Designing an antibody against an intracellular sulfur oxidation protein

The starting design is an antibody Fv whose heavy chain (HC) and light chain (LC) loops rest on a largely helical face of the target, an intracellular sulfur oxidation protein. Nothing here is measured: both structures and outcomes are computed predictions.

Target sequence: MSTLLLITSAPTSIHAWHALGLAQALKSKNEDFRVFFYQDGVQVANDFQWVPDDQRNLTHEWQKLSIRLPVCVSAALARGITDAENASRHQLSHHNLANNFELVGLGELADAVQSASRLLQF

Starting design: VH: QVQLVQSGAEVKKPGASVKVSCKASGYTSKYDSIHWVRQAPGQGLEWMGRISYSPDGVKYAPRLQDRVTMTRDTSTSTVYMELSSLRSEDTAVYYCARQDDYDLDGLDVWGQGTTVTVSS VL: DVVMTQSPLSLPVTLGQPASISCKSSQSLQLGNIMTLLNWFQQRPGQSPRRLIYKVSNRASGVPDRFSGSGSGTDFTLKISRVEAEDVGVYYCMQELQFPLTFGQGTRLEIK

The two are predicted to dock like this:
Amino acid sequence: MSTLLLITSAPTSIHAWHALGLAQALKSKNEDFRVFFYQDGVQVANDFQWVPDDQRNLTHEWQKLSIRLPVCVSAALARGITDAENASRHQLSHHNLANNFELVGLGELADAVQSASRLLQF
Amino acid sequence: QVQLVQSGAEVKKPGASVKVSCKASGYTSKYDSIHWVRQAPGQGLEWMGRISYSPDGVKYAPRLQDRVTMTRDTSTSTVYMELSSLRSEDTAVYYCARQDDYDLDGLDVWGQGTTVTVSS
Amino acid sequence: DVVMTQSPLSLPVTLGQPASISCKSSQSLQLGNIMTLLNWFQQRPGQSPRRLIYKVSNRASGVPDRFSGSGSGTDFTLKISRVEAEDVGVYYCMQELQFPLTFGQGTRLEIK
């Protein structure tokens, strides 16, 4: 049984944190799961996001899971999030993709949906 | 604008292989996919598979997976579809078509088609 | 495989009159609650297919506004509000949710 976590809520939303909590639980139980960041959920991949010292940082929490973290490239670019390659390709002056996150096409989401036994959206 | 230009018509004998090329002109992106769709005479459309630049980049229709191979040459922006062990039922027009993976908006650009005729 | 069933398979229409083509899928084409991956293509005689409608109801660039798509779940419709001579051809629906991608059988639109 495989689960796809589709994360569409911004890091300021409780739903984005619920997705992290479920991913942590699934990983601790060695369950088969994948994640995909789309729409406002891509904001988690912004390395320049500031969080007060006394609060948890959702980006860092995802990085700790040591799982693949695919992010929709078009949603990311539209929200000002890019890696070096896409910054060069689109003539942007900087890049800010957080470590371990990967910009991918939406066709990868289609592949993940076909391979998953269930989809949970956050 | 992106255009897809395919190689010319082919006539093959049963048991042979055919390799059809599809060259993209204009913008190329590692997020786009090239799909292959064929149409036998008087018949509808049959999806054969797709190739993209992603690590999981090749998917084949289960019906054809033992006989079809899709490859690319990044230096020429060209994708190839090879179909082996040809039969008369493989006589068709073969199309390449682009899927823009940014928004999953279907097959937005189609090649002109390549007629493959398999005859004894 | 997702089976796509079109009706009618042959559609003779008088110029200037409306036309409607049904497409039904063997399972829902909805991806989460964010999109439905049903597309429509037109193939004019002797030509490659061209995209008309994507994600149920979005017209592709250059497609006249007399074409519209609707539907949800498993039931979809392509409408032409006023058929013109250039609309002659075969119309296909296609699902893009699951591999293998699958097409309907095609609906041949002709002017009677």

Numbering runs sequentially along each chain, not by an antibody scheme. Binder residues are marked HC or LC; all others belong to the target.

In CDR-H1, HC Tyr27 and HC Ser29 hydrogen-bond to Arg89, HC Lys30 pairs with Glu85, and HC Tyr31 lies against Val73, Val104 and Gly105. In CDR-H2, HC Arg50 forms a salt bridge with Asp111, while CDR-H3 meets Val73, Ser74 and Leu106. CDR-L1 reaches Tyr38, Leu109, Val113 and Gln121, and CDR-L3 covers Asp111 and Gln114. Each step makes replacements in the parent sequence, meaning the best design so far.

Step 1. Problem: Give a verdict on HC Tyr31→Trp, HC Tyr102→Phe and HC Leu104→Phe together: tighter, looser, or the same predicted binding? Solution: Looser, so the parent sequence stays. HC Trp31 still meets Val73 and Val104, but loses Gly105 and rests against Asn86 without tyrosine's hydrogen bond. In CDR-H3, HC Phe102 trades Val73 for Leu77, and HC Phe104 stays on Leu106. The missing hydrogen bond may matter, though no replacement is isolated.

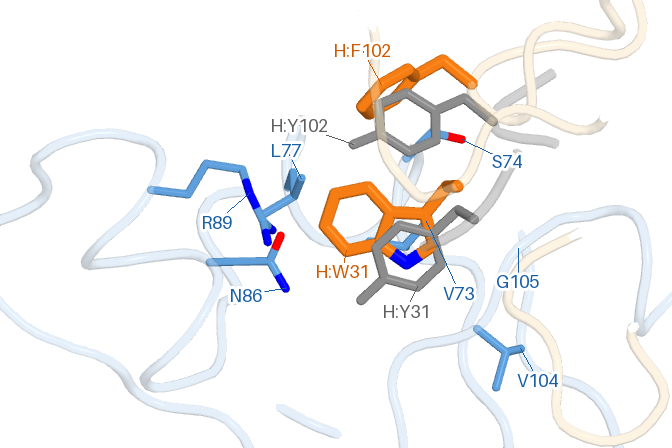
HC Tyr31→Trp and HC Tyr102→Phe, with old side chains in gray, new ones in orange, and target residues including Val73, Leu77 and Asn86 in blue. Dashes in these pictures mark polar contacts in a single prediction; the text follows the consensus of the predictions, so the two can differ.

Step 2. Problem: Should HC Tyr31→Phe with LC Leu31→Gly and LC Leu97→Tyr be considered a gain-of-binding variant? Solution: No, it is predicted to lose binding heavily and is dropped. The complex cannot be placed reliably, so its contacts are unknown. The changes remove a hydroxyl near Asn86, strip a side chain from Leu109 and Val113, and add bulk near Ala110; any could contribute.

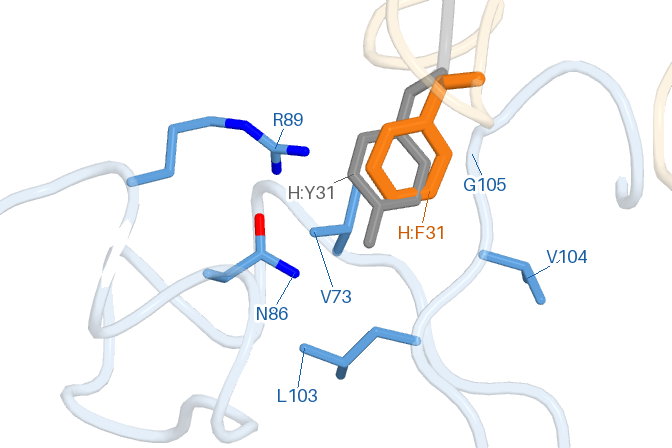
HC Tyr31→Phe with target Val73, Asn86 and Val104.

Step 3. Problem: Does HC Tyr31→Ser show enhanced predicted affinity over the parent sequence? Solution: No, diminished, and tyrosine stays. Serine only grazes Gly105, giving up Val73, Val104 and the Asn86 hydrogen bond. New hydrogen bonds elsewhere, to Ser74, His90 and Gln114, do not compensate. A hydroxyl apparently needs the ring to carry it into position and fill the space.

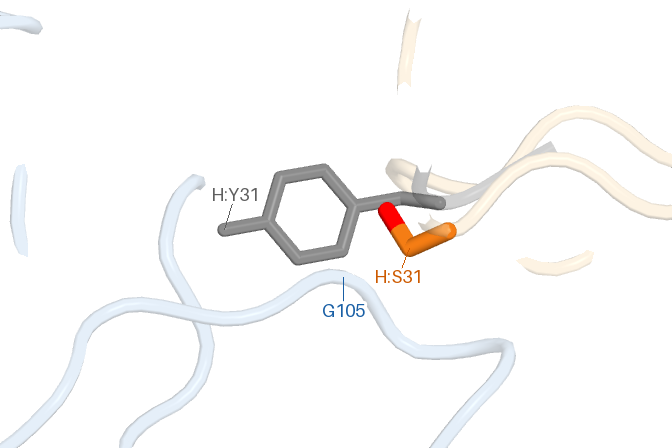
HC Tyr31→Ser beside target Gly105, with the old binder overlaid on the new pose.

Step 4. Problem: Could LC Met35→Ile cost the binder some of its grip? Solution: No, the modelled grip stays about as before, and the parent sequence is retained. This CDR-L1 side chain moves from Tyr38 to Leu106, exchanging one hydrophobic partner for another. Elsewhere, hydrogen bonds to Gly107 and His90 appear while others to Ser74 and Gln121 vanish, plausibly an even trade.

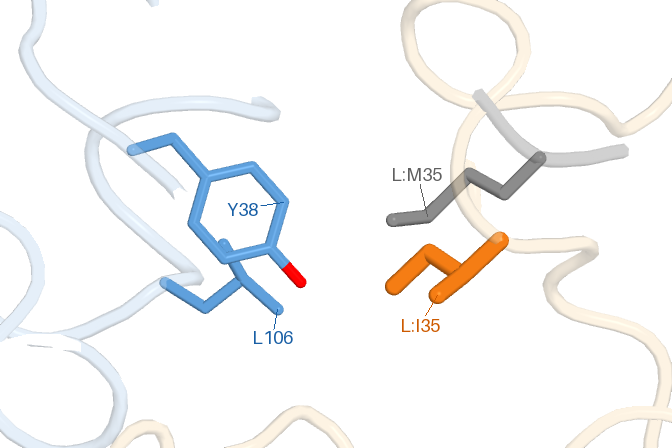
LC Met35→Ile with target Tyr38 and Leu106.

Step 5. Problem: What is the verdict on HC Tyr27→Leu, HC Ser29→Asp and HC Tyr31→Leu: tighter, looser, or the same? Solution: Looser in the prediction, so none is kept. The first two positions lose their hold on Arg89, even though aspartate offers it an opposite charge. HC Leu31 merely brushes Val73 and Asn86. The cost probably reflects this general weakening of CDR-H1 contacts.

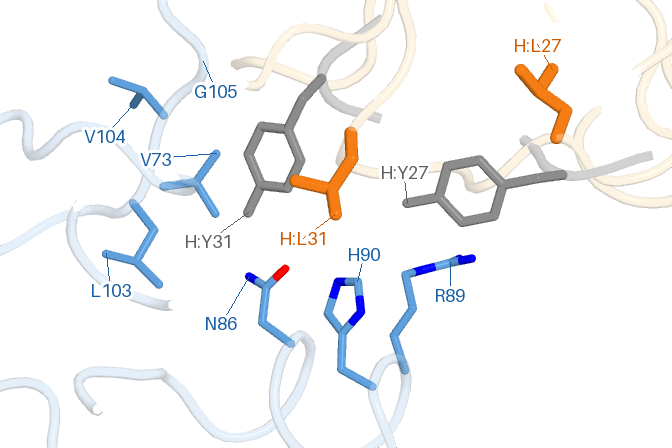
HC Tyr31→Leu and HC Tyr27→Leu with target Val73, Asn86 and Arg89.

Step 6. Problem: Do HC Asp103→Gly, LC Leu31→Tyr and LC Ile34→Thr make a gain-of-binding variant? Solution: No, computed binding falls sharply, and the set is discarded. In the parent sequence, LC Leu31 covers Leu109 and Val113, LC Ile34 leans on Tyr38, and HC Asp103 skims Ser74 and Leu106. The variant has no trustworthy arrangement, so contacts cannot explain the loss.

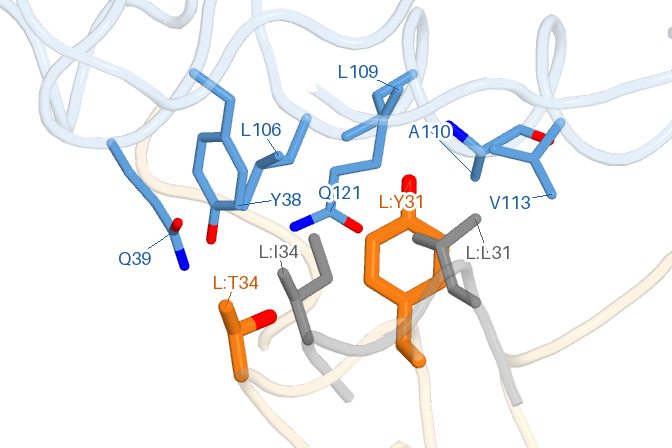
LC Leu31→Tyr and LC Ile34→Thr with target Tyr38, Leu109 and Val113.

Step 7. Problem: Is LC Phe99→Tyr expected to enhance affinity over the parent sequence? Solution: No, predicted affinity is comparable, and the replacement is not adopted. This CDR-L3 residue keeps its packing and backbone hydrogen bond with Gln114 but leaves Asp111. The added hydroxyl finds no evident partner.

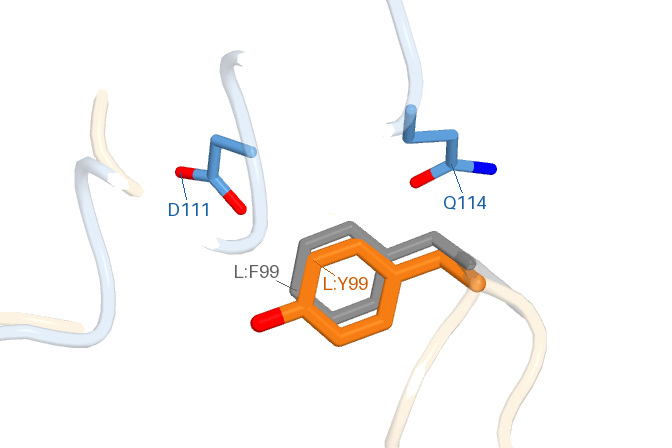
LC Phe99→Tyr with target Asp111 and Gln114.

Step 8. Problem: Might HC Asp56→Gly weaken the binder's grip? Solution: No, the predicted grip is much the same, and aspartate remains. In CDR-H2 it only grazes Asp111, and glycine makes no lasting contact, so there seems little to lose in this pose.

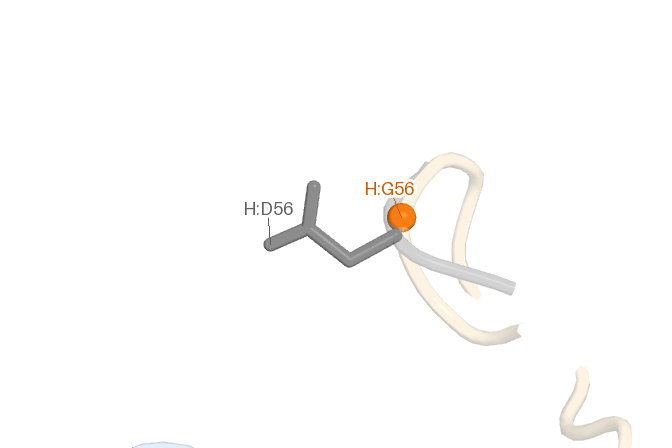
HC Asp56→Gly, with no target residue near enough to draw.

Step 9. Problem: Judge LC Leu31→Asp: tighter, looser, or the same binding? Solution: Predicted binding is looser, so leucine stays. Packing against Leu109 and Val113 dwindles to glancing contact with Val113 and Leu119, and LC Met35 leaves Tyr38. The HC picks up contacts, but a short, charged side chain seems poorly suited to this hydrophobic patch.

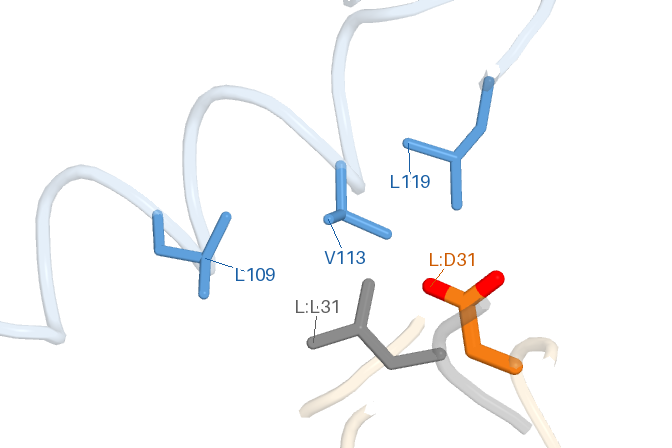
LC Leu31→Asp with target Leu109, Val113 and Leu119.

Step 10. Problem: Should HC Tyr31→Glu count as a gain-of-binding variant? Solution: No, it shows a large predicted loss and is set aside. No dependable pose emerges. A reasonable inference is that glutamate cannot reproduce the ring's packing against Val73 and Val104, and pays to shed water beside them.

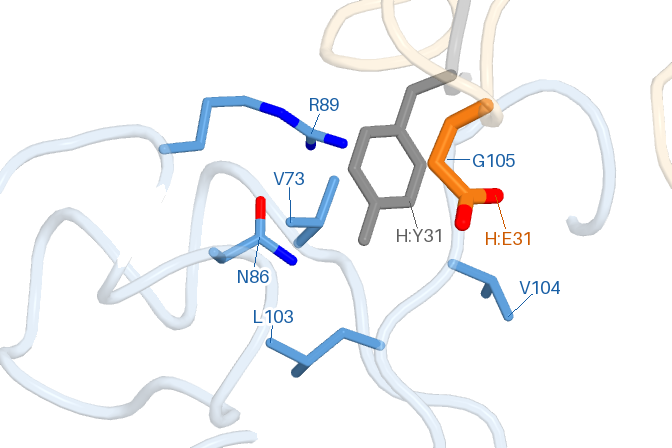
HC Tyr31→Glu with target Val73, Asn86 and Val104.

Step 11. Problem: Does HC Tyr102→Glu show enhanced affinity over the parent sequence? Solution: Yes, modelled affinity is enhanced, and this becomes the parent sequence. Tyrosine lies on Val73 and Ser74, with a backbone hydrogen bond to the latter. Glutamate keeps Val73, forms a salt bridge with Arg89, and bonds backbone to backbone with Leu106. HC Asp101 and HC Tyr31 also gain hydrogen bonds to the backbones of Gly107 and Leu103, respectively. The charge pair may help seat CDR-H3.

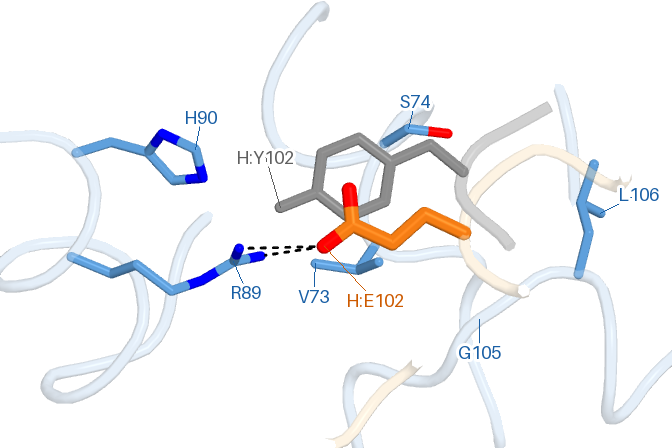
HC Tyr102→Glu with target Val73, Ser74, Arg89 and Leu106.

Step 12. Problem: Could LC Gln98→Leu, LC Phe99→Thr and LC Leu101→Phe cost the binder some grip? Solution: No, the computed grip tightens, and all three carry forward. LC Leu98 rests against Gln114, which glutamine only skims in the parent sequence. LC Thr99 keeps the backbone hydrogen bond to Gln114 and replaces ring packing with another hydrogen bond. LC residue 101 makes no steady contact either way. Closer engagement of Gln114 may outweigh contacts lost at Ala110 and Gln121, but the credit belongs to the set.

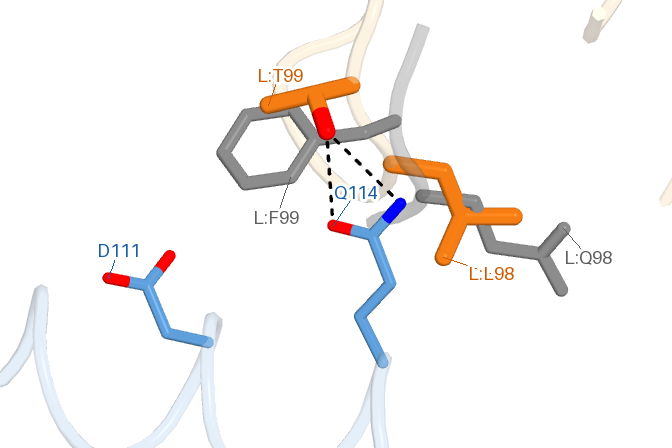
LC Phe99→Thr and LC Gln98→Leu with target Asp111 and Gln114.

Step 13. Problem: Give a verdict on HC Asp56→Tyr, HC Glu102→Ser and LC Leu31→Lys: tighter, looser, or the same? Solution: Far looser by prediction, so the parent sequence stands. HC Tyr56 removes a like-charge approach to Asp111 and meets Glu108. However, HC Ser102 exchanges Val73, the Arg89 salt bridge and the Leu106 bond for a backbone hydrogen bond to Ser74, while LC Lys31 keeps Val113 but loses Leu109. Both losses probably contribute, in unknown shares.

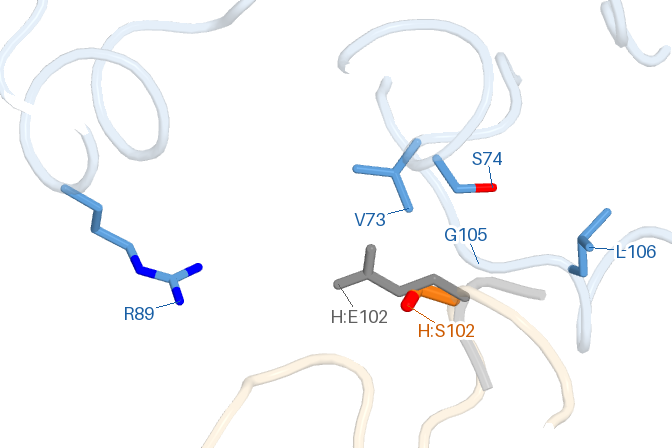
HC Glu102→Ser with target Val73, Ser74, Arg89 and Leu106.

Step 14. Problem: Should LC Gly32→Leu be considered a gain-of-binding variant? Solution: Yes, it gains predicted binding and joins the parent sequence. Glycine hardly reaches Leu119 and Gln121, whereas leucine settles against Val113, plausibly extending CDR-L1's hydrophobic cover. Farther away, HC Pro55 meets Arg68 and HC Asp56 forms a salt bridge with Arg34, so some benefit may be indirect. In exchange, LC Leu31 leaves Leu109 and LC Asn33 loses its Gln121 hydrogen bond.

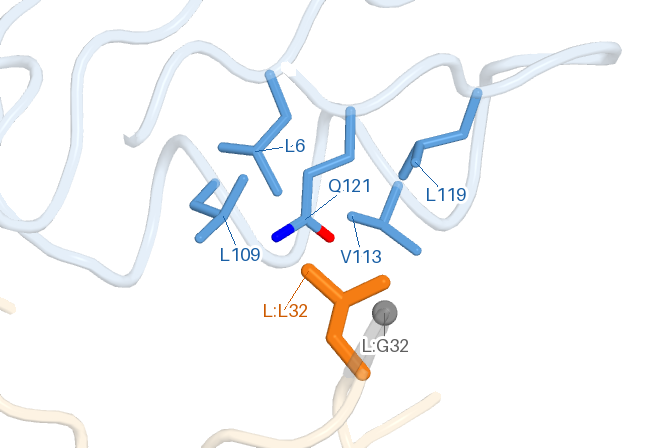
LC Gly32→Leu with target Leu109, Val113, Leu119 and Gln121.

Step 15. Problem: Does HC Asp101→Leu raise affinity above that of the parent sequence? Solution: No, computed affinity is diminished, and aspartate stays. Leucine finds Val73, Ser74 and Leu77, but the backbone hydrogen bonds to Leu106 and Gly107 disappear and the binder shifts. HC Tyr31 trades its bonds with Asn86 and Leu103 for one with Asp83. Although aspartate bonds through its backbone, its side chain apparently helps determine where that backbone sits.

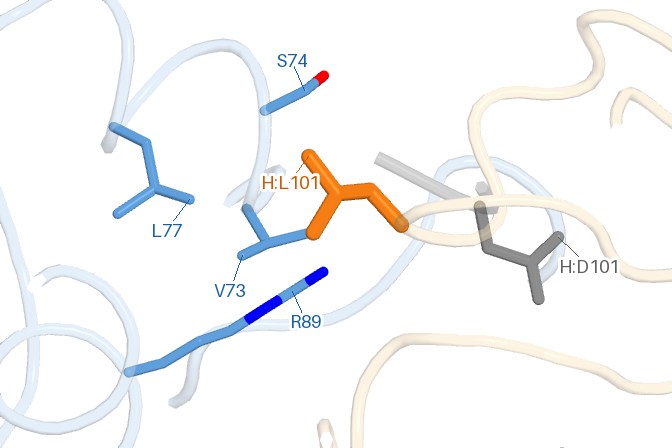
HC Asp101→Leu with target Val73, Ser74 and Leu77, the old binder overlaid on the new pose.

Step 16. Problem: Could HC Glu102→Tyr, LC Leu31→Phe and LC Leu98→Gln loosen the grip? Solution: No, the expected grip is about unchanged, and the parent sequence is kept. HC Tyr102 gives up the Arg89 salt bridge and Leu106 bond but lies across Val73, Ser74 and Leu77. LC Phe31 adds Leu109 to Ala110 and Val113, and LC Gln98 still meets Gln114. Broader packing may offset the lost polar contacts, though the effects cannot be separated.

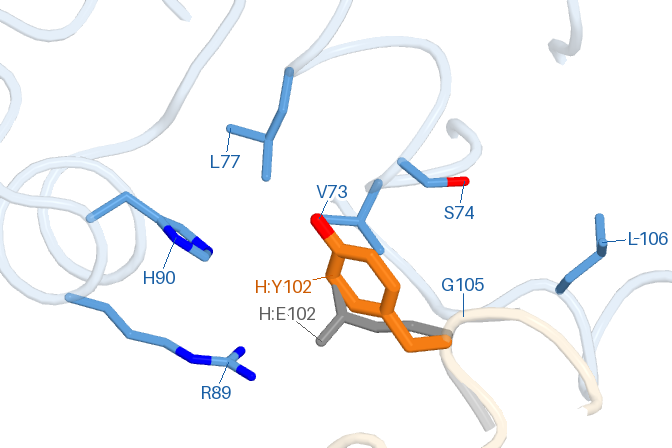
HC Glu102→Tyr with target Val73, Ser74, Leu77 and Arg89.

Step 17. Problem: How does HC Asp56→Glu come out: tighter, looser, or the same binding? Solution: About the same in the prediction, so it is not carried forward. Both acids pair with Arg34 and press against the like-charged Asp111. The extra length seems to leave that balance of attraction and repulsion intact.

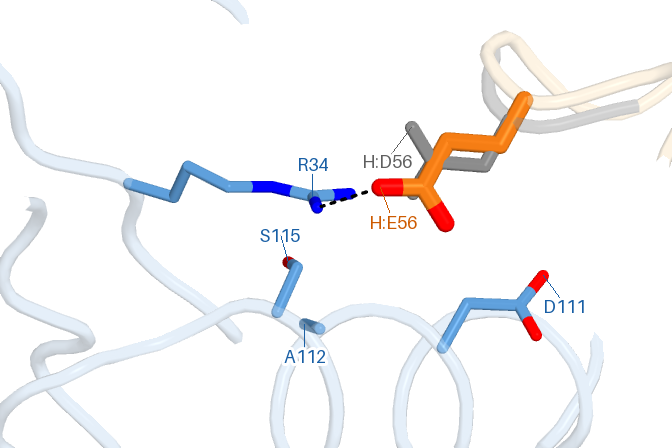
HC Asp56→Glu with target Arg34 and Asp111.

The best design comes from step 14 and carries HC Tyr102→Glu, LC Gly32→Leu, LC Gln98→Leu, LC Phe99→Thr and LC Leu101→Phe. It is predicted to bind far better than the starting design, with a confidently modelled interface.

Final design: VH: QVQLVQSGAEVKKPGASVKVSCKASGYTSKYDSIHWVRQAPGQGLEWMGRISYSPDGVKYAPRLQDRVTMTRDTSTSTVYMELSSLRSEDTAVYYCARQDDEDLDGLDVWGQGTTVTVSS VL: DVVMTQSPLSLPVTLGQPASISCKSSQSLQLLNIMTLLNWFQQRPGQSPRRLIYKVSNRASGVPDRFSGSGSGTDFTLKISRVEAEDVGVYYCMQELLTPFTFGQGTRLEIK

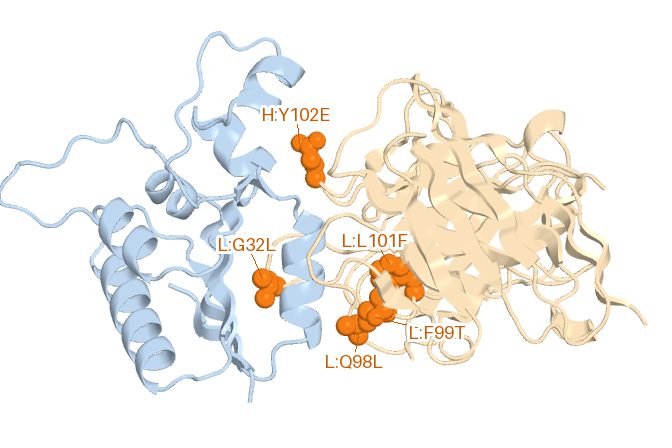
The whole final complex, with the target in pale blue, the binder in pale orange, and side chains that differ from the start as orange spheres.

On the HC, the predictions favor tyrosine at position 31, with its ring against Val73 and Val104 and hydrogen bonds to Asn86 and the Leu103 backbone. They favor HC Asp101 and HC Glu102, which align the CDR-H3 backbone with Leu106 and Gly107 and offer Arg89 a negative charge, although HC Tyr102 is tolerated alongside other changes. Salt bridges from HC Lys30 to Glu85, HC Arg50 to Asp111, and either acid at HC position 56 to Arg34 complete this side.

On the LC, the predictions favor hydrophobic side chains at positions 31 and 32 around Val113. They also favor LC Leu98 and LC Thr99 against Gln114, introduced together with LC Phe101. They argue against replacing HC Tyr31, putting charge at LC position 31, or pursuing hydrophobic contact at HC position 101 at the expense of its backbone hydrogen bonds.